Client: The target is an ABM domain-containing protein from Sphingomonadales: MAFSFLSRFRIKGECEDEFLALAREMEVLAQQEPGTLHYKFFRLAEPGMFAVHESFVDQQADEAHMAYAHNRPLIARIVDCMDGAYERELLFDLEPHPKG

The starting binder is a nanobody, numbered sequentially along its chain: QVQLVESGGGLVQPGGSLRLSCAASGSNFIVFRSGWYRQAPGKQRELVAHIRSSGITDYADSVKGRFTISRDNAKNTVYLQMNSLKPEDTAVYYCNEKYWRPPGYGDTTGEMEESWGQGTQVTVSS

Co-folded model of the target and the binder:
Amino acid sequence: MAFSFLSRFRIKGECEDEFLALAREMEVLAQQEPGTLHYKFFRLAEPGMFAVHESFVDQQADEAHMAYAHNRPLIARIVDCMDGAYERELLFDLEPHPKG
Amino acid sequence: QVQLVESGGGLVQPGGSLRLSCAASGSNFIVFRSGWYRQAPGKQRELVAHIRSSGITDYADSVKGRFTISRDNAKNTVYLQMNSLKPEDTAVYYCNEKYWRPPGYGDTTGEMEESWGQGTQVTVSS
């Protein structure tokens, strides 16, 4: 049962190049994490707005992702680039059919 | 609920040195910027130094070359090494931590928050 979400946030204009480099590095590292199923950043249509789609085998795998020694400094630098709120929406598979 | 514990202040003669420490405790947070501020009697609190998670540092002109900020990420502790102290450095020194609290299970927002220490007195006099 995957733990998945889409997060949205704004990046300060002066930090955008740094953010993009950090995002690419995070995506590469995520490919090596055993409990991380998907990890990808996206640009949104509104200038300065970005998203990340994250999916983990469970919530504990998300916690492990954030606890990795290589990730914590990168996450901190990304957060320092952010302007305003970080909002996430949990995502659930369509199967089994929802009303479950 | 990030709590900050400052230590290392005291009385020292001009030309002396002190090392301030600020340890952050709590769970589920990521510090992204740390700093030291000071407030002398009758004056406003002013930035002394800050350090970003990237390692980039910035210092007030009055302390540049004499003070060094550093961070031990494993201990969640920021330090201020103060050398060549002058009477003008006399103040209460406060640590400041800016951190992100990721959403907990069921939450939809992460929070950027800020904590201050309670202050540690540094007195430079003969």

Consultant: Every structure I describe, and every gain, loss or lack of change in binding, is computed rather than measured.

Client: I'm thinking about Phe32→Tyr with Gly110→Ser for the binder. Worth it?

Consultant: Probably not; binding is predicted to fall sharply. In the template, our best design so far, CDR1's Phe32 rests against target Ala76, Val79 and Asp80, while CDR3's Gly110 forms a backbone-to-backbone hydrogen bond with target Tyr86. The mutant has no reliable pose, and neither replacement can be blamed individually.

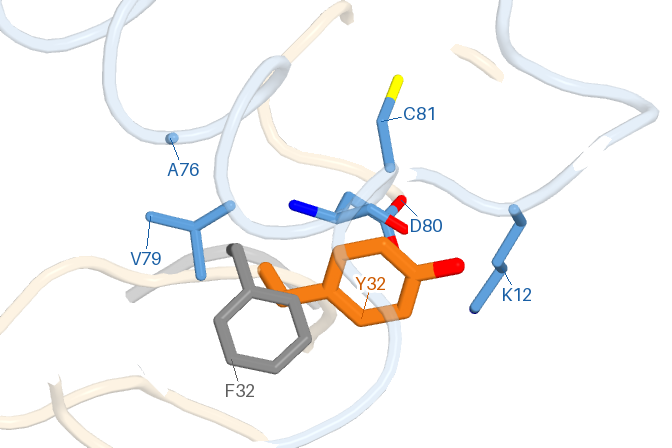
Phe32→Tyr near target Ala76, Val79 and Asp80, with the mutant laid onto the template's pose, the old side chain gray, the new one orange and target residues blue. Only one of the repeated predictions is pictured each time, with dashes for its possible hydrogen bonds; the description keeps to bonds found in a majority of the models.

Client: Summarise the binding consequence of Phe32→Trp alone.

Consultant: Greatly reduced binding is predicted, again without a dependable pose. Phe32 lies against the target helix bearing Ala76 and Val79, and tryptophan's larger double ring may not fit there.

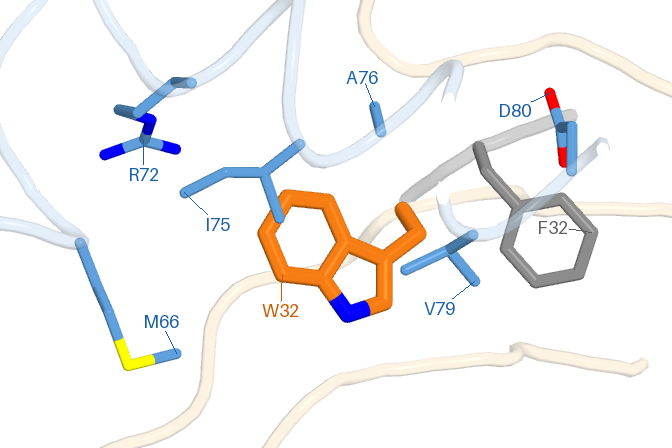
Phe32→Trp with target residues including Ile75, Ala76, Val79 and Asp80.

Client: Would Gly110→Lys make a stronger or a weaker candidate?

Consultant: Weaker, the prediction suggests. Lysine keeps the backbone bond to target Tyr86 and adds side-chain contact with it, but binder Tyr105 loses touch with target Gln59. A long side chain here may shift the CDR3 loop.

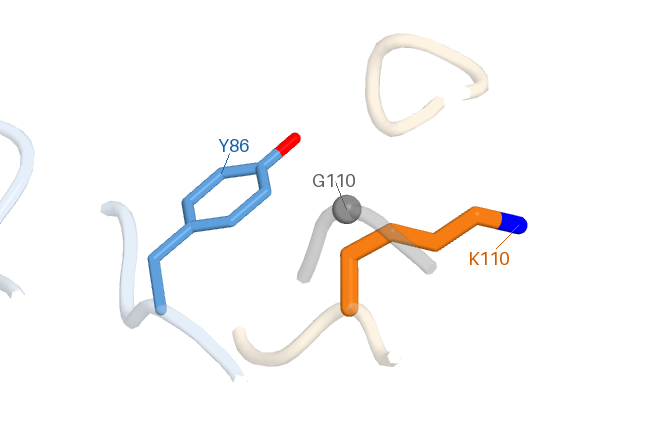
Gly110→Lys beside target Tyr86.

Client: Say we engineered Arg33→Asn into the binder. Gain, loss, or no real change?

Consultant: No real change is expected. Arg33, in CDR1, forms a salt bridge with target Asp80 but also sits near the positive target Lys12. Asparagine makes no lasting contact, so losing both attraction and repulsion may roughly balance out.

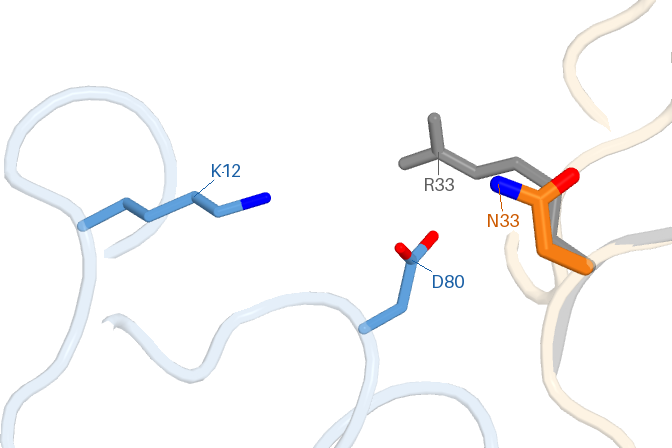
Arg33→Asn with target Lys12 and Asp80.

Client: Would the binder bind better or worse after Ser54→Asn?

Consultant: Neither; it is predicted to be similar. Ser54, in CDR2, leans on target Arg77. Asparagine only grazes it, and binder Ser53 loses its hydrogen bond to the Arg77 backbone, which suggests these contacts contribute little.

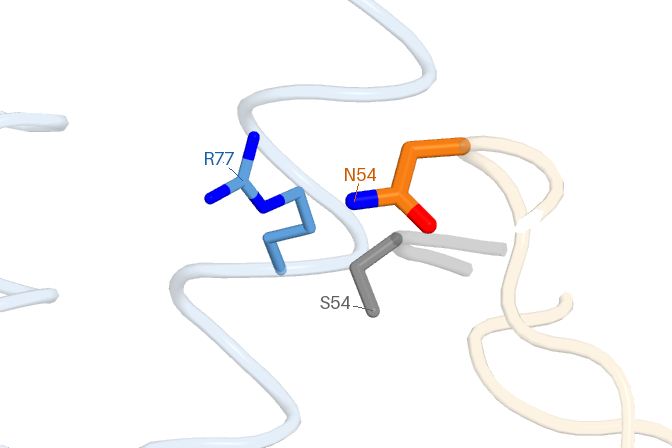
Ser54→Asn beside target Arg77.

Client: Ser54→Tyr: keep or toss, binding-wise?

Consultant: Toss; predicted binding is far worse, and no trustworthy pose emerges. Serine fits against target Arg77, where a bulky aromatic ring is probably hard to accommodate.

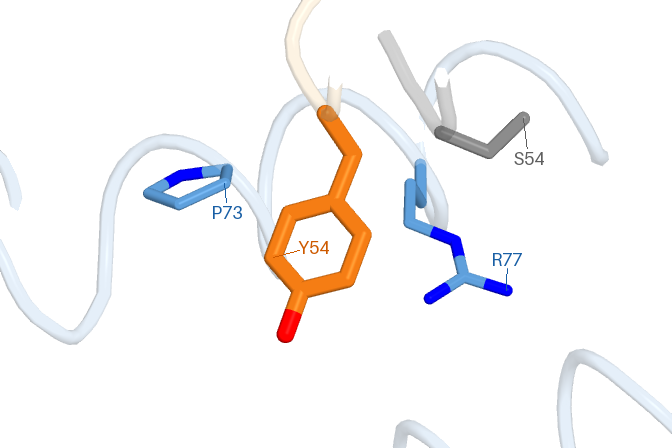
Ser54→Tyr with target Pro73 and Arg77.

Client: How about Phe32→Tyr with Trp100→Phe? Worth it?

Consultant: Probably not; a drop in binding is predicted. Tyr32 keeps phenylalanine's contacts. In CDR3, Trp100 spans target Ile75, Val79 and Tyr86, whereas the smaller Phe100 no longer reaches Ile75. Binder Asp107 also loses its backbone hydrogen bond to target Arg88. Poorer coverage of that hydrophobic patch is a plausible cause, though this pair doesn't isolate it.

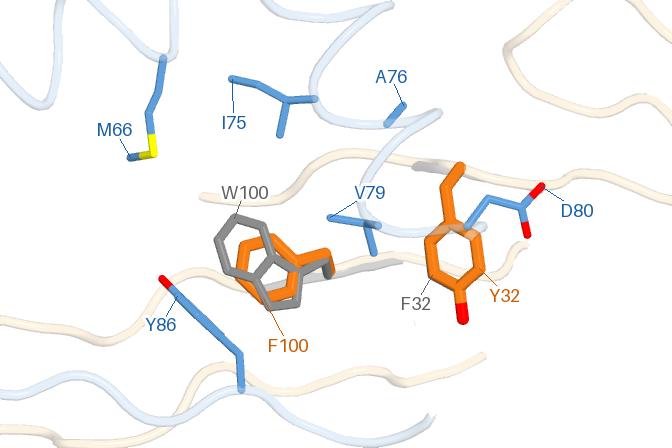
Phe32→Tyr and Trp100→Phe with target residues including Ile75, Val79 and Tyr86.

Client: Sum up what Met112→Lys does to binding.

Consultant: Enhanced binding is predicted, so this mutant becomes the template. Met112, in CDR3, lies against target Val79 and Met82, where a helix gives way to a loop. Lysine preserves that packing and adds hydrogen bonds to both residues' backbones. Carbonyl oxygens at a helix end are good partners for a positive amino group, which apparently outweighs the like charge of nearby target Lys12.

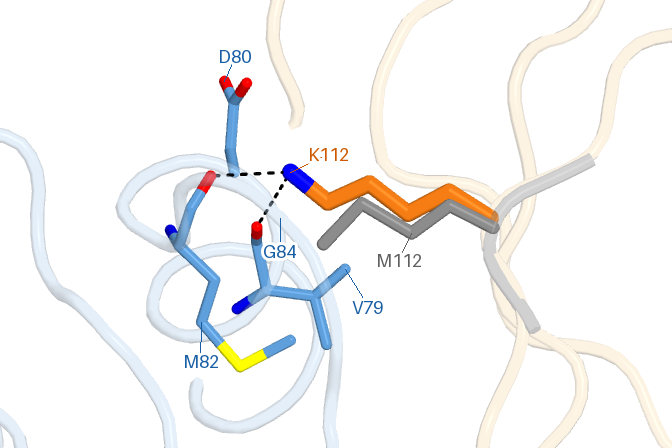
Met112→Lys with target Val79, Asp80, Met82 and Gly84.

Client: Is Arg33→Gln a stronger or a weaker candidate?

Consultant: Neither; it seems equivalent in the predictions. Glutamine trades the salt bridge with target Asp80 for a hydrogen bond and removes arginine's charge from beside target Lys12. Binder Ser53 switches its hydrogen bond from the backbone of target Arg77 to that of Ala76, and takes over Ser54's packing on Arg77. The template stays.

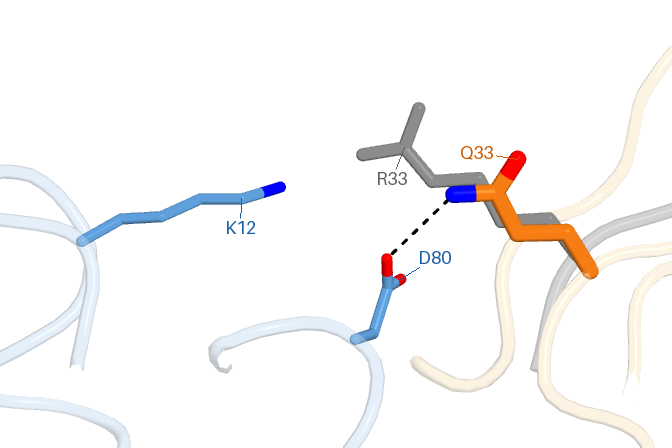
Arg33→Gln with target Lys12 and Asp80.

Client: Suppose we put in Ser53→Ala. Gain, loss, or no real change?

Consultant: A predicted gain, and we carry it forward. Ser53, in CDR2, touches target Ala76 and hydrogen-bonds to the Arg77 backbone. Alanine gives up the bond and nestles against both residues. A methyl group may suit this helix surface better than a hydroxyl, which must shed water to sit there.

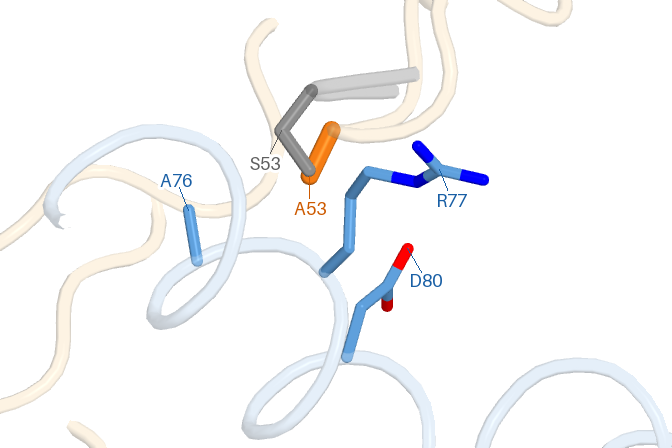
Ser53→Ala with target Ala76, Arg77 and Asp80.

Client: Better or worse after Gly104→Arg together with Gly106→Phe?

Consultant: Better, by prediction, and both CDR3 replacements join the template. Gly104 offered a backbone hydrogen bond to target Arg88; Arg104 instead forms a salt bridge with target Glu63, while binder Tyr105 picks up a backbone bond to Arg88. Gly106 had no stable contact, but Phe106 rests on target Leu90. Charge pairing and hydrophobic contact could each help, and I can't divide the credit.

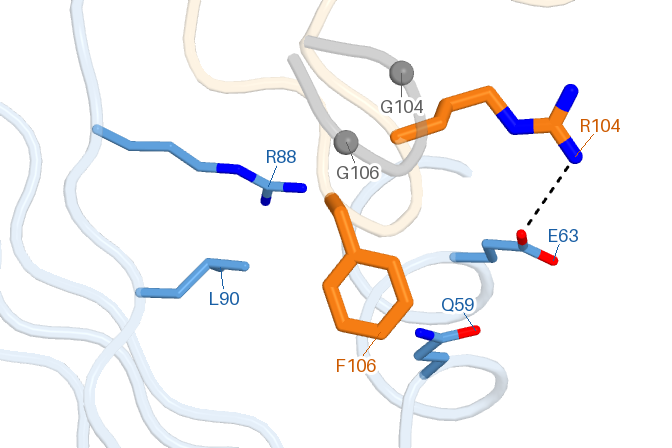
Gly104→Arg and Gly106→Phe with target Gln59, Glu63, Arg88 and Leu90.

Client: Phe29→Val plus Phe32→Tyr: keep or toss?

Consultant: Either; predicted binding is unaffected, so the template stands. Binder residue 29, in CDR1, hydrogen-bonds to target Arg72 through its backbone, which valine does too. Tyr32 retains the contacts with target Ala76, Val79 and Asp80.

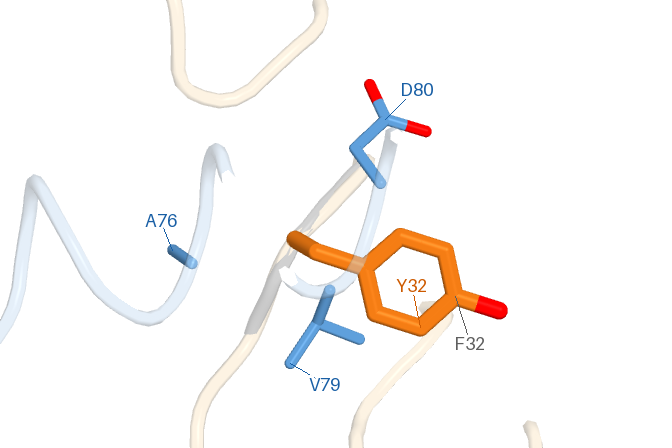
Phe32→Tyr against target Ala76, Val79 and Asp80.

Client: I'm considering Ser54→Phe. Worth it?

Consultant: Probably not; binding is predicted to weaken. Serine touches only target Arg77, while the ring also reaches Pro73 and Leu74. However, binder Ala53 leaves target Ala76 and meets Pro73. The bulk seems to displace CDR2, consistent with tyrosine's poor showing here, so extra contact need not mean a better fit.

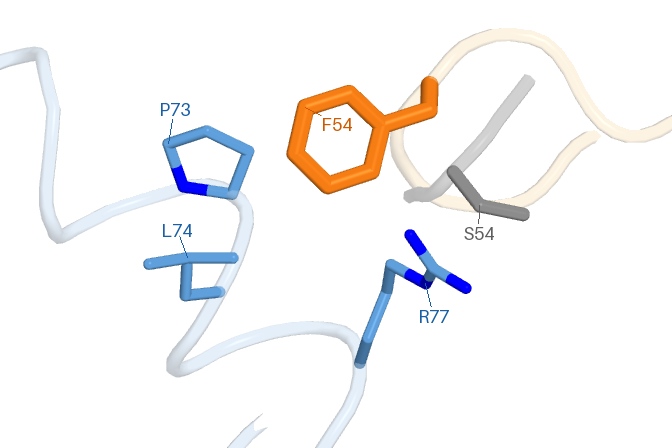
Ser54→Phe with target Pro73, Leu74 and Arg77, the template binder laid onto the mutant's pose.

Client: Summarise the consequence of Val31→Ile.

Consultant: Unaltered binding is expected. Both side chains at this CDR1 position merely brush target Ala76, so the extra carbon probably has little to work with. We leave valine in place.

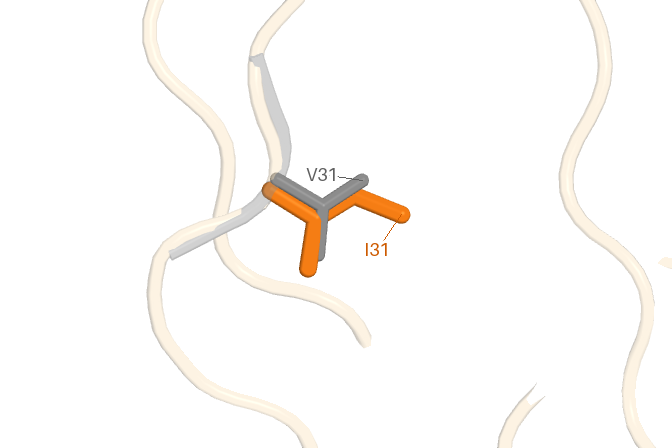
Val31→Ile, with no target residue close enough to be drawn.

Client: On the present template, would Ser54→Asn be stronger or weaker?

Consultant: Neither; it is again modelled as equivalent. Asparagine sits against target Arg77 just as serine does. A modest polar side chain seems to fit without adding anything, so serine stays.

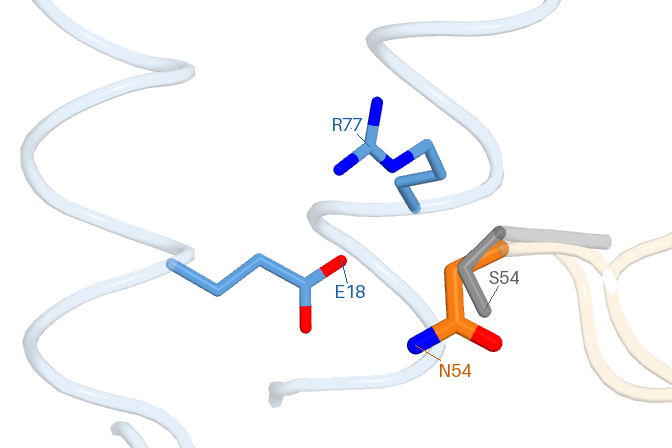
Ser54→Asn with target Glu18 and Arg77.

Client: Say we engineered in Arg33→Lys and Gly110→Ser. Gain, loss, or no real change?

Consultant: No real change is predicted, and neither is adopted. Lys33 scarcely reaches target Asp80, giving up arginine's salt bridge. Ser110 keeps the backbone bond to target Tyr86, and binder Glu111 gains contact with target Ala85. Binder Lys112 also comes near the like-charged target Lys12. Position 110 appears to accept serine, at least in this combination.

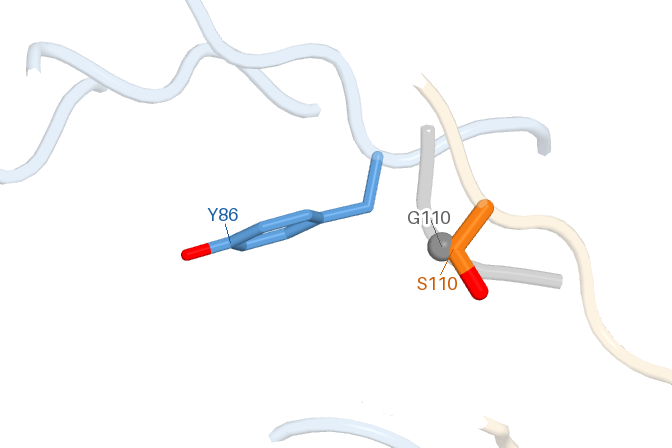
Gly110→Ser beside target Tyr86.

Client: Would it bind better or worse with Phe32→Tyr by itself?

Consultant: Neither; the prediction is much the same, so phenylalanine stays. Both rings lie on target Ala76, Val79 and Asp80. This makes Trp100→Phe the likelier culprit in that earlier pair, although the template has changed since. The contacts don't explain why Phe32→Tyr with Gly110→Ser fared so badly on the starting design.

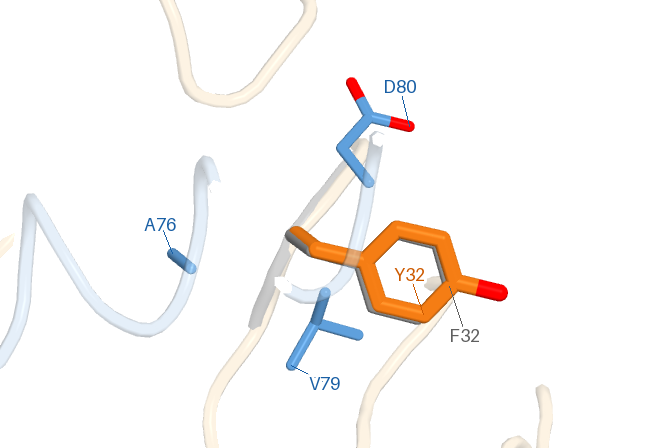
Phe32→Tyr with target Ala76, Val79 and Asp80.

Client: Arg33→Ser: keep or toss?

Consultant: Either; no effect on binding is expected, and we retain arginine. Serine loses the salt bridge and packing with target Asp80, along with the repulsion from target Lys12. As with the other replacements here, that bridge appears to bring little net benefit.

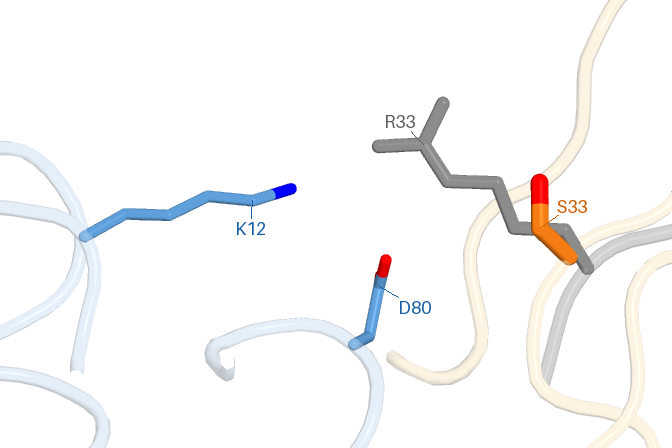
Arg33→Ser with target Lys12 and Asp80.

Client: And Ser54→Asn with Tyr105→Gly? Worth it?

Consultant: Not for binding; no change is expected. Asn54 stays against target Arg77 and adds a hydrogen bond to target Glu18. Gly105 loses tyrosine's contact with target Gln59 but keeps the backbone bond to target Arg88. Meanwhile, binder Ala53 gains a backbone bond to target Asp80, and binder Phe106 reaches target Phe3. Either the tyrosine ring matters little or these gains offset its loss. The template stays.

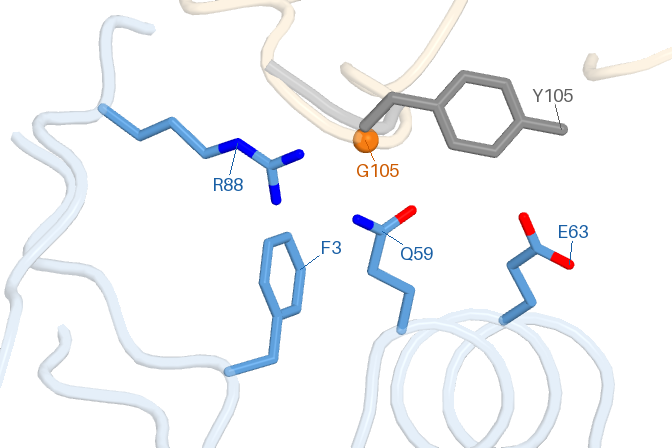
Tyr105→Gly with target Phe3, Gln59, Glu63 and Arg88.

Client: Which design comes out best overall?

Consultant: The one carrying Ser53→Ala, Gly104→Arg, Gly106→Phe and Met112→Lys. It is predicted to bind far better than the starting design, with a confidently modelled interface.

Its sequence is: QVQLVESGGGLVQPGGSLRLSCAASGSNFIVFRSGWYRQAPGKQRELVAHIRASGITDYADSVKGRFTISRDNAKNTVYLQMNSLKPEDTAVYYCNEKYWRPPRYFDTTGEKEESWGQGTQVTVSS

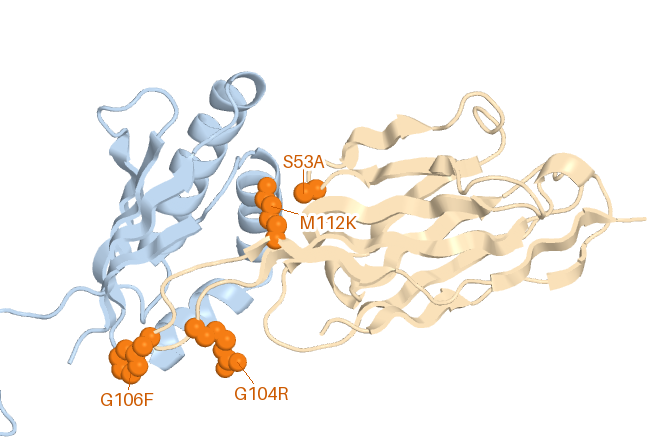
The whole final complex, with the target pale blue, the binder pale orange and the side chains that differ from the start as orange spheres.

Client: So what does this target want from a binder?

Consultant: The predictions favor hydrophobic coverage of the target helix around Ile75, Ala76 and Val79. The binder supplies Ile30, phenylalanine or tyrosine at 32, a small nonpolar alanine at 53, and Trp100, which bridges to target Tyr86. Binder Pro102 and Pro103 extend that coverage to target Met66, Tyr86 and Arg88, though neither they nor Ile30 were varied.

They also favor a CDR3 whose backbone hydrogen-bonds to the target strand at Tyr86 and Arg88, through binder positions 105, 107, 108 and 110. Around it, they prefer lysine at 112 for the backbone of target Val79 and Met82, and, judged only as a pair, arginine at 104 for target Glu63 with phenylalanine at 106 for target Leu90.

Binder position 33 tolerates varied polar side chains, and the conservative change at 31 makes little difference. Keep 54 small and polar, and 110 glycine or perhaps serine. The predictions argue against tryptophan at 32, aromatic rings at 54, lysine at 110 and, less certainly, shrinking Trp100.